Interviewer: The target is a DUF7674 family protein from the Chryseobacterium group, possibly one domain of it: MNKLNEEKAVEYIKQSFPKMESEIFSISGEHNFGCVLQLMVDRTKMLLDESNLFEIIEVIKKTEWIYKNGNSYVRYMIENIFVLCFNSLKKRAQTQQWKIIEQEICSDFLTIYNHQTQNNKMINSNY
The starting binder is a nanobody: QVQLVESGGGLAQAGGSLRLSCAASGRTFGFSIIAWFRQPPGKEREFVAAGNFRIGRTYYADSVKGRFTISRDNAKNTVYLQMNSLKPEDTAVYYCAAFPAGGPFSGGFKFYWGQGTQVTVSS

Predicted complex (target, then binder):
Amino acid sequence: MNKLNEEKAVEYIKQSFPKMESEIFSISGEHNFGCVLQLMVDRTKMLLDESNLFEIIEVIKKTEWIYKNGNSYVRYMIENIFVLCFNSLKKRAQTQQWKIIEQEICSDFLTIYNHQTQNNKMINSNY
Amino acid sequence: QVQLVESGGGLAQAGGSLRLSCAASGRTFGFSIIAWFRQPPGKEREFVAAGNFRIGRTYYADSVKGRFTISRDNAKNTVYLQMNSLKPEDTAVYYCAAFPAGGPFSGGFKFYWGQGTQVTVSS
Repeated sequence: MNKLNEEKAVEYIKQSFPKMESEIFSISGEHNFGCVLQLMVDRTKMLLDESNLFEIIEVIKKTEWIYKNGNSYVRYMIENIFVLCFNSLKKRAQTQQWKIIEQEICSDFLTIYNHQTQNNKMINSNY
Repeated sequence: QVQLVESGGGLAQAGGSLRLSCAASGRTFGFSIIAWFRQPPGKEREFVAAGNFRIGRTYYADSVKGRFTISRDNAKNTVYLQMNSLKPEDTAVYYCAAFPAGGPFSGGFKFYWGQGTQVTVSS
């Protein structure tokens, strides 16, 4: 089975979130997946400010699908951009909002998130 | 800003080994993603290897898996790429790259690249 590369992952994001299409189109250059993931993080924070938990969960679920089917570079970038930002989402969310979101995060992402949080205790944990 | 300096490139015979170093300097986020890319002659840069050394995870392109090893010396703030069983296809300029994950994003958010070090593998 061929794993998703970054170009196919970006196409999947465009198809999944048409409202992001114009922003993604404006990103040019090689290896733009990191920038697209940062847009996803920014959108998730905006959705949180709007209390749109349903859309946040959809962002998380679609990103989990990309992760499970992605090649090593795609998985690396998702872990280190998207999952890494869960700490800032938790701090931004009301306690009950985070409980709802956390229940929908798959075990792979929670394991990575918890390891990153543990290892950042001496450093600033606020992303 | 992070500043990256690669070293350790040069000439090697097929089957040989080289070790590349990426020294990070200046003010850095402690969360920067450090990766190796390479640019073969006449081609675009391609991913080679990366590490999340806080949790002990490493990532490799299929073309180098089993032959290349990424590591870090925390005391020296240096990331290494050990390249074994070199092939002529590994000939490229090798770049260390940093991506400041989780920081403020703007239209200019992108990898910070080192200057590159040439690796040439003859048959």
What does the site look like?

Designer: Mostly helices. In the starting pose, a greasy patch of target Gly34, Met77 and Ile81 lies beside the aromatic Tyr73 and Tyr76, with polar Gln38, Glu79 and Asn80 close by and a loop around Asn119 and Asn120 at the edge. The binder brings phenylalanines from CDR3, while CDR2 supplies Tyr59, Asn52 and Arg57, the last in a salt bridge with target Glu79. Numbering simply counts along each chain, not by an antibody scheme. Structures and outcomes alike are computed, not measured: each effect comes from comparing how a prediction model scores the interfaces.

Interviewer: Start with Asn52Tyr in CDR2. Better binder, worse binder, or equivalent?

Designer: Worse binder, predicted by a large margin, so the start remains the running best. Asn52 hydrogen-bonds to target Asn80. The mutant has no reliably placed interface, so Tyr52's contacts can't be read. A likely reason is that a large ring doesn't fit where a small polar side chain sat.

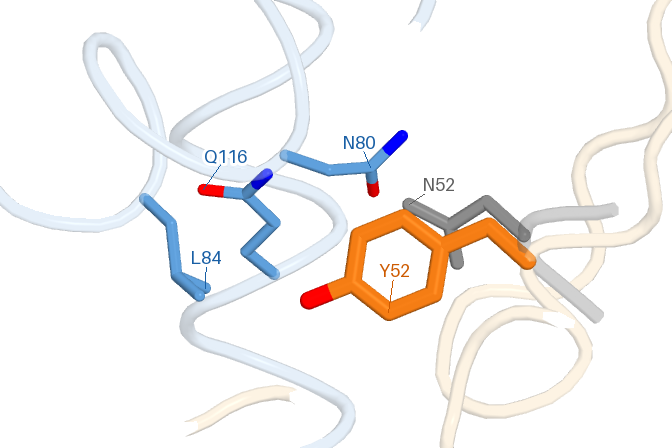
Close-up of Asn52Tyr, with the old side chain gray, the new one orange and target residues Asn80, Leu84 and Gln116 blue. The close-ups each come from a single predicted structure, whose polar contacts are dashed; the text counts only contacts that most of the models share.

Interviewer: Next, three substitutions together: Tyr59Pro in CDR2, with Phe99Tyr and Phe109Trp in CDR3. How do you rate them?

Designer: Harmful, most likely, and the predicted loss is large. The running best is unchanged. Tyr59 packs on target Tyr76 and Glu79 and hydrogen-bonds to Glu79; Phe99 packs on Gly34 and Ile81; Phe109 packs on Gln38. The model can't settle the mutant's pose. Proline can't replace tyrosine's hydrogen bond, which may contribute, but the three changes can't be separated.

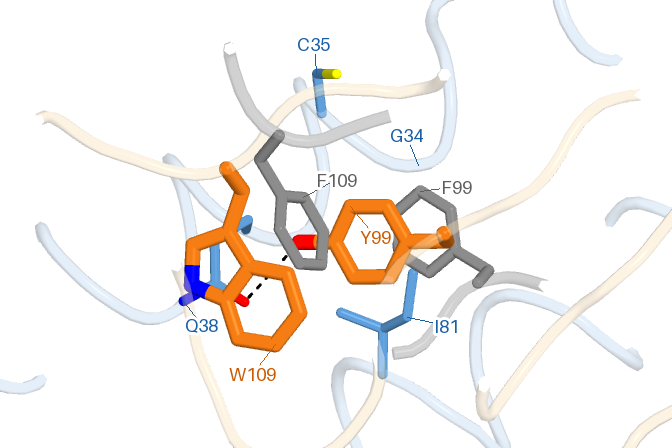
Close-up of Phe99Tyr and Phe109Trp, with target residues Gly34, Cys35, Gln38 and Ile81.

Interviewer: Arg54Ser, in CDR2. What is its impact on binding strength?

Designer: Predicted binding strength decreases, plainly but not drastically, and Arg54 stays. Its backbone hydrogen-bonds to target Asn119, and it also hydrogen-bonds to Asn120. The mutant's contacts are too uncertain to read. Serine is much shorter, so it probably loses some of arginine's reach toward this loop.

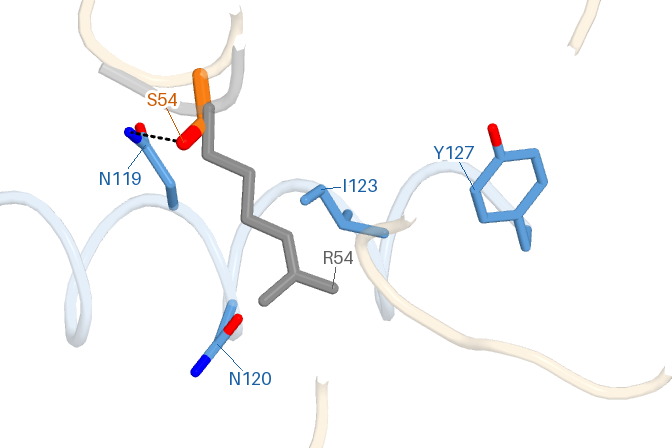
Close-up of Arg54Ser, with target residues Asn119, Asn120, Ile123 and Tyr127.

Interviewer: Phe31Ser, in CDR1. Better, worse, or equivalent?

Designer: Worse binder, by a plain margin in the prediction, so Phe31 stays. It packs on target Asn124. No trustworthy pose emerges for the mutant, but serine has no aromatic ring to offer, and losing that surface is a reasonable explanation.

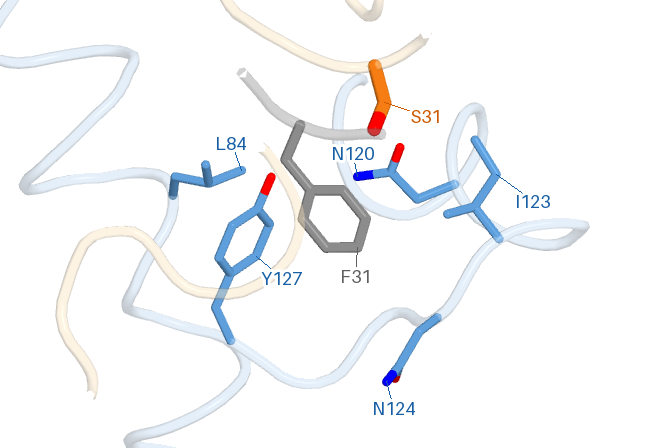
Close-up of Phe31Ser, laid onto the earlier design's pose, with target residues Leu84, Asn120, Ile123, Asn124 and Tyr127.

Interviewer: Now a CDR2 triple: Gly51Tyr, Arg54Gln and Ile55Gln. How do you rate it?

Designer: Harmful, most likely, with a large predicted drop; none of the three is kept. Gly51 only grazes target Tyr76, Arg54 hydrogen-bonds around Asn119 and Asn120, and Ile55 packs on His115 and Gln116. The mutant's interface is unresolved. Tyr51 adds a bulky ring where there was no side chain, which may cause crowding, but the blame can't be divided.

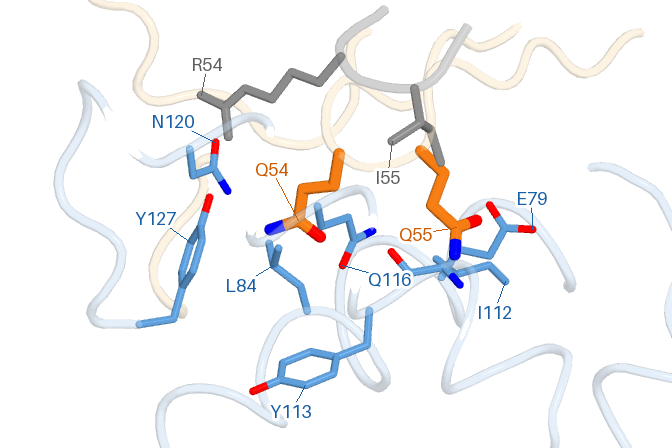
Close-up of Ile55Gln and Arg54Gln, laid onto the earlier design's pose, with target residues Glu79, Leu84, Ile112, Tyr113, Gln116, Asn120 and Tyr127.

Interviewer: Gly103Arg, in CDR3. What happens to binding strength?

Designer: Predicted binding strength increases, by a plain margin, and Arg103 joins the running best. Gly103 has no steady contact with the target, and Arg103 comes only marginally close to target Gln38. The contacts therefore don't explain the gain.

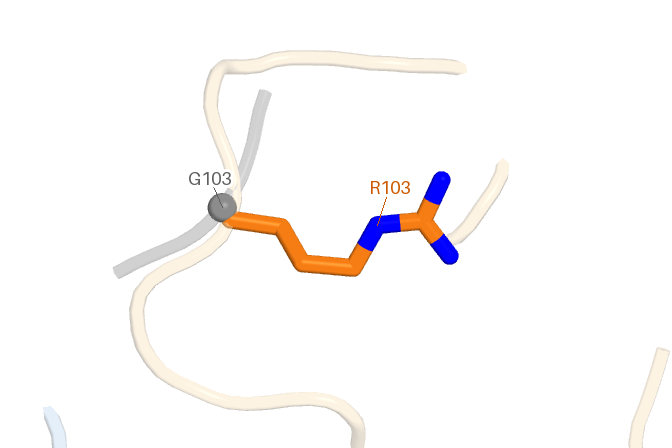
Close-up of Gly103Arg, with no target residue close enough to be drawn.

Interviewer: On that background, three at once: Ile33Gly in CDR1, with Arg54Ser and Ile55Glu in CDR2. Better, worse, or equivalent?

Designer: Better binder, by a large predicted margin. All three are carried forward. Ile33 packs on target Tyr76, Asn80 and Ile81; Gly33 instead makes a backbone hydrogen bond to Tyr76. Arg54 has a backbone hydrogen bond to Asn119 and packs on Ile123, whereas Ser54 hydrogen-bonds to Asn126. Residue 55 keeps its contact with Gln116 but leaves Asn119.

The pose also shifts. Phe99 gives up Gly34 and gains Tyr76, Met77 and Asn80, while Phe111 loses Tyr73. That resettling may matter more than any one contact. Arg54Ser alone was predicted to hurt the starting design, so its value seems to depend on context, and no single substitution earns the credit.

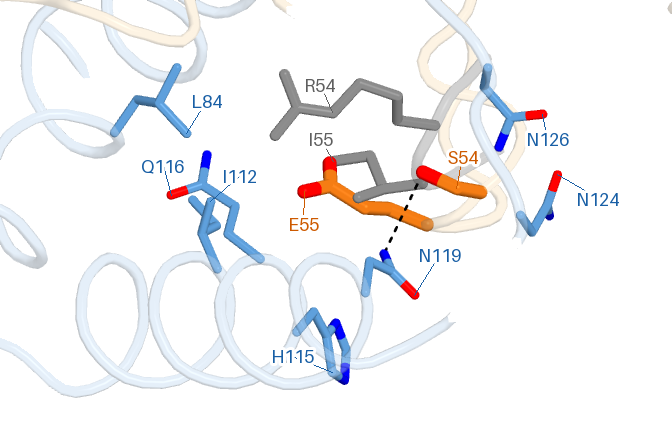
Close-up of Ile55Glu and Arg54Ser, with target residues Leu84, Ile112, His115, Gln116, Asn119, Asn124 and Asn126.

Interviewer: Another triple: Gly30Phe in CDR1, Arg57Met in CDR2 and Phe109His in CDR3. How do you rate it?

Designer: Harmful, most likely, and by a lot, so the running best stands. Gly30 has no steady contact. Arg57 forms the salt bridge with target Glu79, and Phe109 now packs on Gly34, Cys35, Met77 and Ile81. The mutant gets no dependable pose. Methionine has no charge to pair with Glu79, a plausible part of the loss, though the three effects remain tangled.

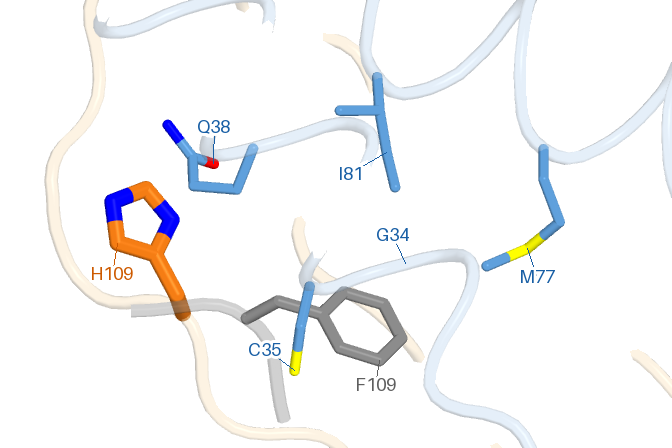
Close-up of Phe109His, laid onto the earlier design's pose, with target residues Gly34, Cys35, Gln38, Met77 and Ile81.

Interviewer: Phe105Tyr, in CDR3, adds just a hydroxyl. What is its impact?

Designer: Predicted binding strength decreases sharply, and Phe105 stays. Phe105 packs on target Val41, Lys45, Ser88 and Leu89; Tyr105 keeps only Lys45 and Ser88. Elsewhere, Gly33 loses its backbone hydrogen bond to Tyr76, and Phe99 loses Met77 and Ile81. Arg103 gains packing on Tyr127, evidently not enough to compensate. The extra polar group probably sits poorly beside greasy Val41 and Leu89.

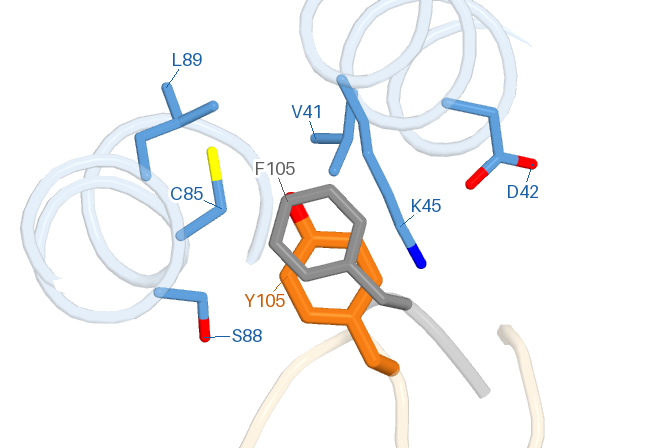
Close-up of Phe105Tyr, with target residues Val41, Asp42, Lys45, Cys85, Ser88 and Leu89.

Interviewer: The same change at another CDR3 position: Phe109Tyr. Better, worse, or equivalent?

Designer: Worse binder, again by a large predicted margin, and Phe109 is retained. It packs on target Gly34, Cys35, Met77 and Ile81. The mutant's own contacts can't be read with confidence. This substitution stands alone, so it suggests that even one added hydroxyl is unwelcome in this largely greasy spot.

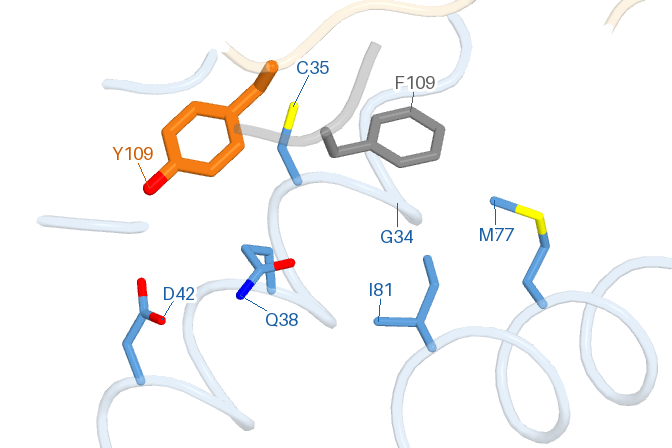
Close-up of Phe109Tyr, laid onto the earlier design's pose, with target residues Gly34, Cys35, Gln38, Asp42, Met77 and Ile81.

Interviewer: Glu55Val, in CDR2, trades a charge for a small greasy side chain. How do you rate it?

Designer: Neutral, most likely; the prediction is about level with the running best, which keeps Glu55. Glu55 packs on target Gln116, while Val55 packs on His115. Asn52 moves its hydrogen bond from Asn80 to Glu79. Arg57 gains packing on Ile112 but comes near Arg75, a like charge. These modest gains and losses may simply cancel.

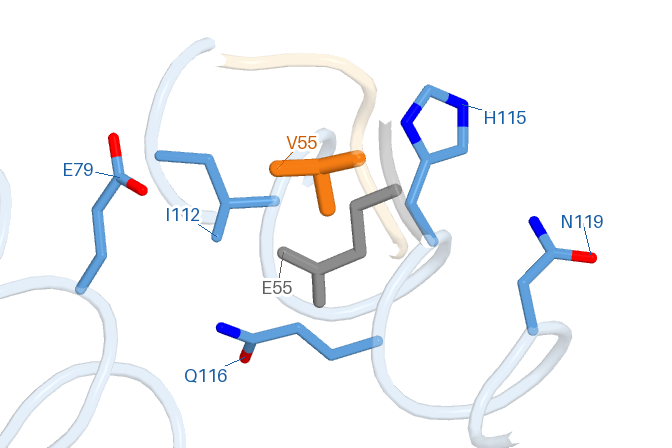
Close-up of Glu55Val, with target residues Glu79, Ile112, His115, Gln116 and Asn119.

Interviewer: Back to CDR1 with Phe31Leu, which stays greasy. What is its impact?

Designer: Predicted binding strength decreases, by a large margin, so Phe31 stays. In the running best it packs on target Tyr127; Leu31 finds no steady partner. The pose shifts, and Arg45 loses its backbone hydrogen bond to target His31. Since serine was also unfavorable here, the aromatic ring itself seems to matter, not just greasiness.

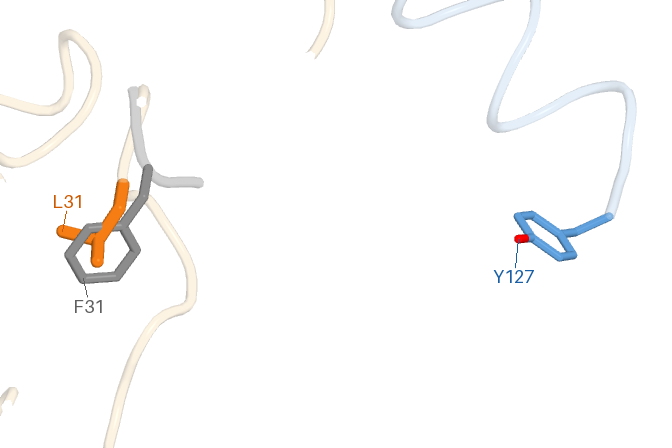
Close-up of Phe31Leu, with target residue Tyr127.

Interviewer: Ala50Val, in CDR2, is a small increase in size. Better, worse, or equivalent?

Designer: Worse binder, and the predicted drop is large, so Ala50 remains. It packs directly on target Tyr76. The mutant's interface can't be placed reliably, but valine is bulkier, and crowding against that tyrosine is a sensible guess.

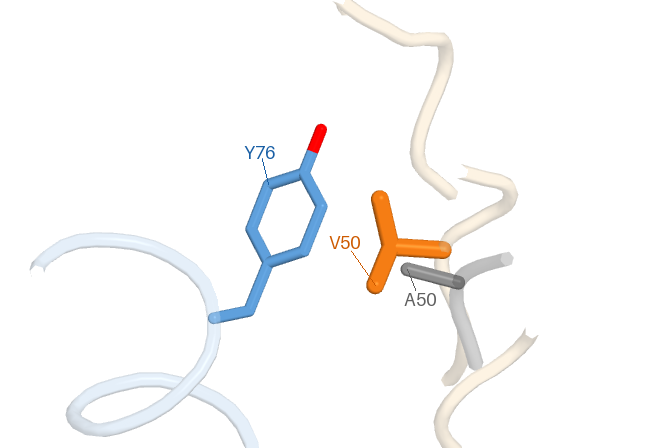
Close-up of Ala50Val, with target residue Tyr76.

Interviewer: Tyr59Leu, also in CDR2. How do you rate it?

Designer: Harmful, most likely, with a large predicted loss; Tyr59 is kept. It packs on target Tyr76 and Glu79 and hydrogen-bonds to Glu79. The model settles on no clear interface for the mutant. Leucine can still pack, but it can't make a side-chain hydrogen bond, which probably costs it here.

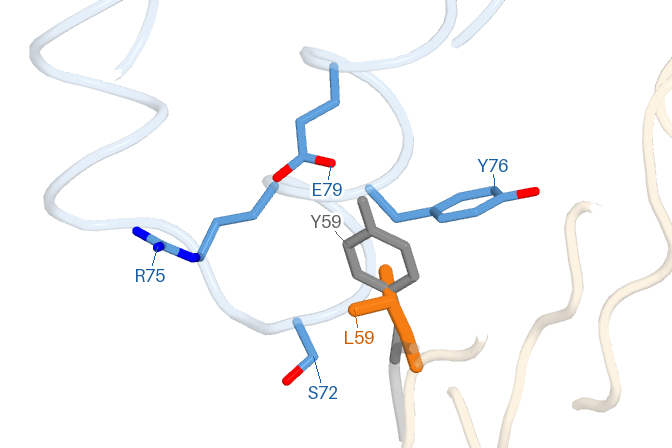
Close-up of Tyr59Leu, with target residues Ser72, Arg75, Tyr76 and Glu79.

Interviewer: And Tyr59Gly at that position?

Designer: Predicted binding strength decreases, again by a large margin, and the running best is unchanged. Glycine has no side chain with which to replace either the packing on target Tyr76 and Glu79 or the hydrogen bond to Glu79. The mutant's pose is too uncertain to show what remains, but losing both is the likely problem.

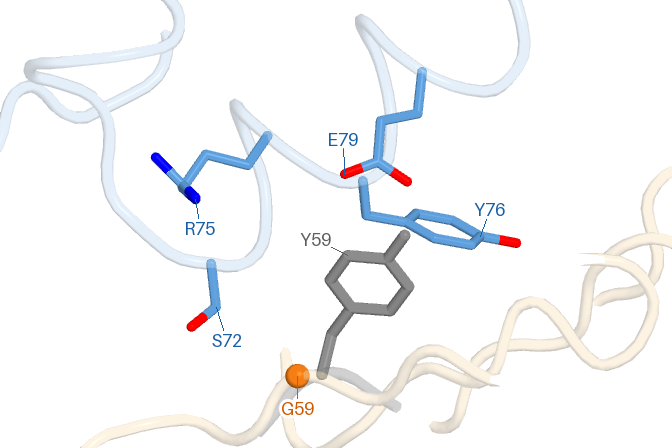
Close-up of Tyr59Gly, laid onto the earlier design's pose, with target residues Ser72, Arg75, Tyr76 and Glu79.

Interviewer: Ser32Ile, in CDR1. Better, worse, or equivalent?

Designer: Better binder, by a plain predicted margin, and Ile32 is carried forward. Ser32 lies at the fringe of target Tyr76, Asn80 and Tyr127; Ile32 is only loosely near Asn80 and Leu84. The pose shifts, however. Phe47 gains packing on Tyr76, Tyr59 a hydrogen bond to Asn80, and Arg103 a salt bridge with Asp42. The backbone hydrogen bonds from Gly33 to Tyr76 and from Arg45 to His31 disappear. The benefit probably comes through the new pose more than through Ile32's own slight contacts.

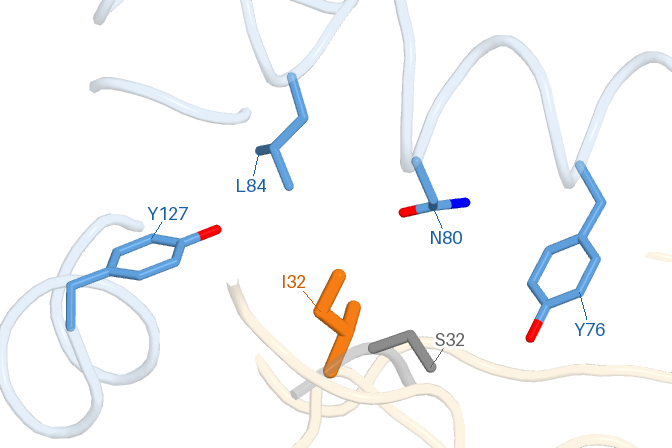
Close-up of Ser32Ile, with target residues Tyr76, Asn80, Leu84 and Tyr127.

Interviewer: Thr58Leu, in CDR2. How do you rate it?

Designer: Harmful, most likely, by a large predicted margin, so Thr58 stays. Neither side chain has a steady contact with the target, yet the pose shifts. Phe47 loses target Tyr76, Tyr59 loses its hydrogen bond to Asn80, and Phe99 loses Ile81. Asn52 gains a hydrogen bond to Glu79, and Ser54 gains packing on Asn119. The lost contacts fit the poorer result, but why leucine triggers the shift isn't clear.

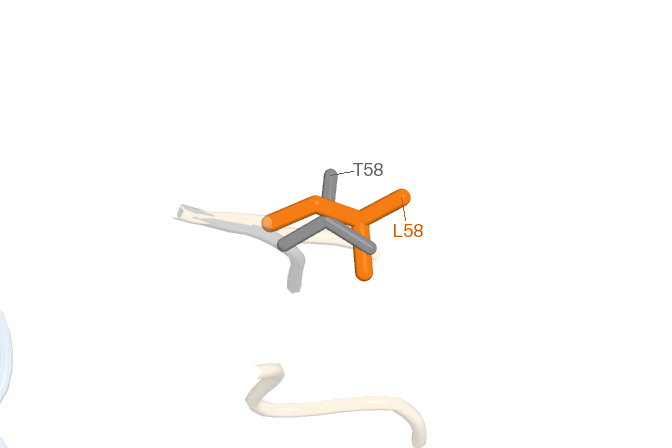
Close-up of Thr58Leu, with no target residue close enough to be drawn.

Interviewer: So which design stands as the overall best?

Designer: The one carrying Ser32Ile, Ile33Gly, Arg54Ser, Ile55Glu and Gly103Arg, predicted to be far better than the start: QVQLVESGGGLAQAGGSLRLSCAASGRTFGFIGIAWFRQPPGKEREFVAAGNFSEGRTYYADSVKGRFTISRDNAKNTVYLQMNSLKPEDTAVYYCAAFPAGRPFSGGFKFYWGQGTQVTVSS

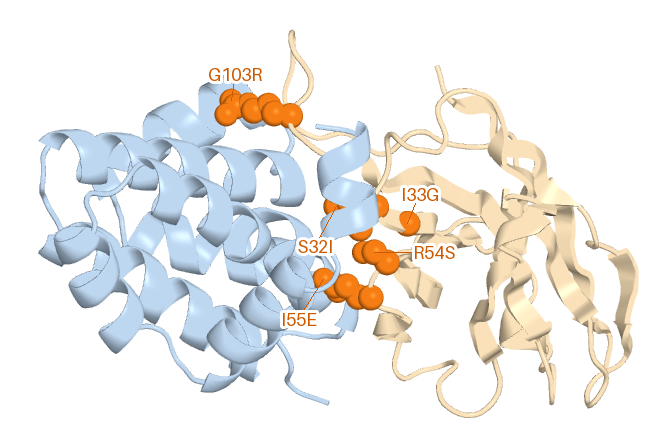
The whole final complex, target pale blue and binder pale orange, with the side chains that differ from the start as orange spheres.

Interviewer: What does this target want from a binder?

Designer: The predictions favor aromatic rings over its greasy helical surface. Phe109 sits among target Gly34, Cys35, Met77 and Ile81, and there, as at Phe105, even tyrosine is predicted to be much worse. Phe31 also needs its ring, since serine and leucine both lose. Phe99 packs on Tyr76, Asn80 and Ile81, but its replacement was tried only alongside others.

Around target Glu79 and Asn80, the predictions favor side chains that can hydrogen-bond or carry a positive charge. Tyr59 should both pack and hydrogen-bond, and Asn52 should stay small and polar. Arg57 pairs with Glu79, though its loss was never tested alone. Arg103 is favorable, and in the final pose it pairs with Asp42.

Against Tyr76, keep residue 50 as small as alanine. Position 55 looks more forgiving, with glutamate and valine about level. Ser54 is favored only as part of its winning trio. Avoid extra bulk at positions 50 and 52, added hydroxyls on Phe105 and Phe109, and leucine at position 58, even though that residue doesn't steadily touch the target.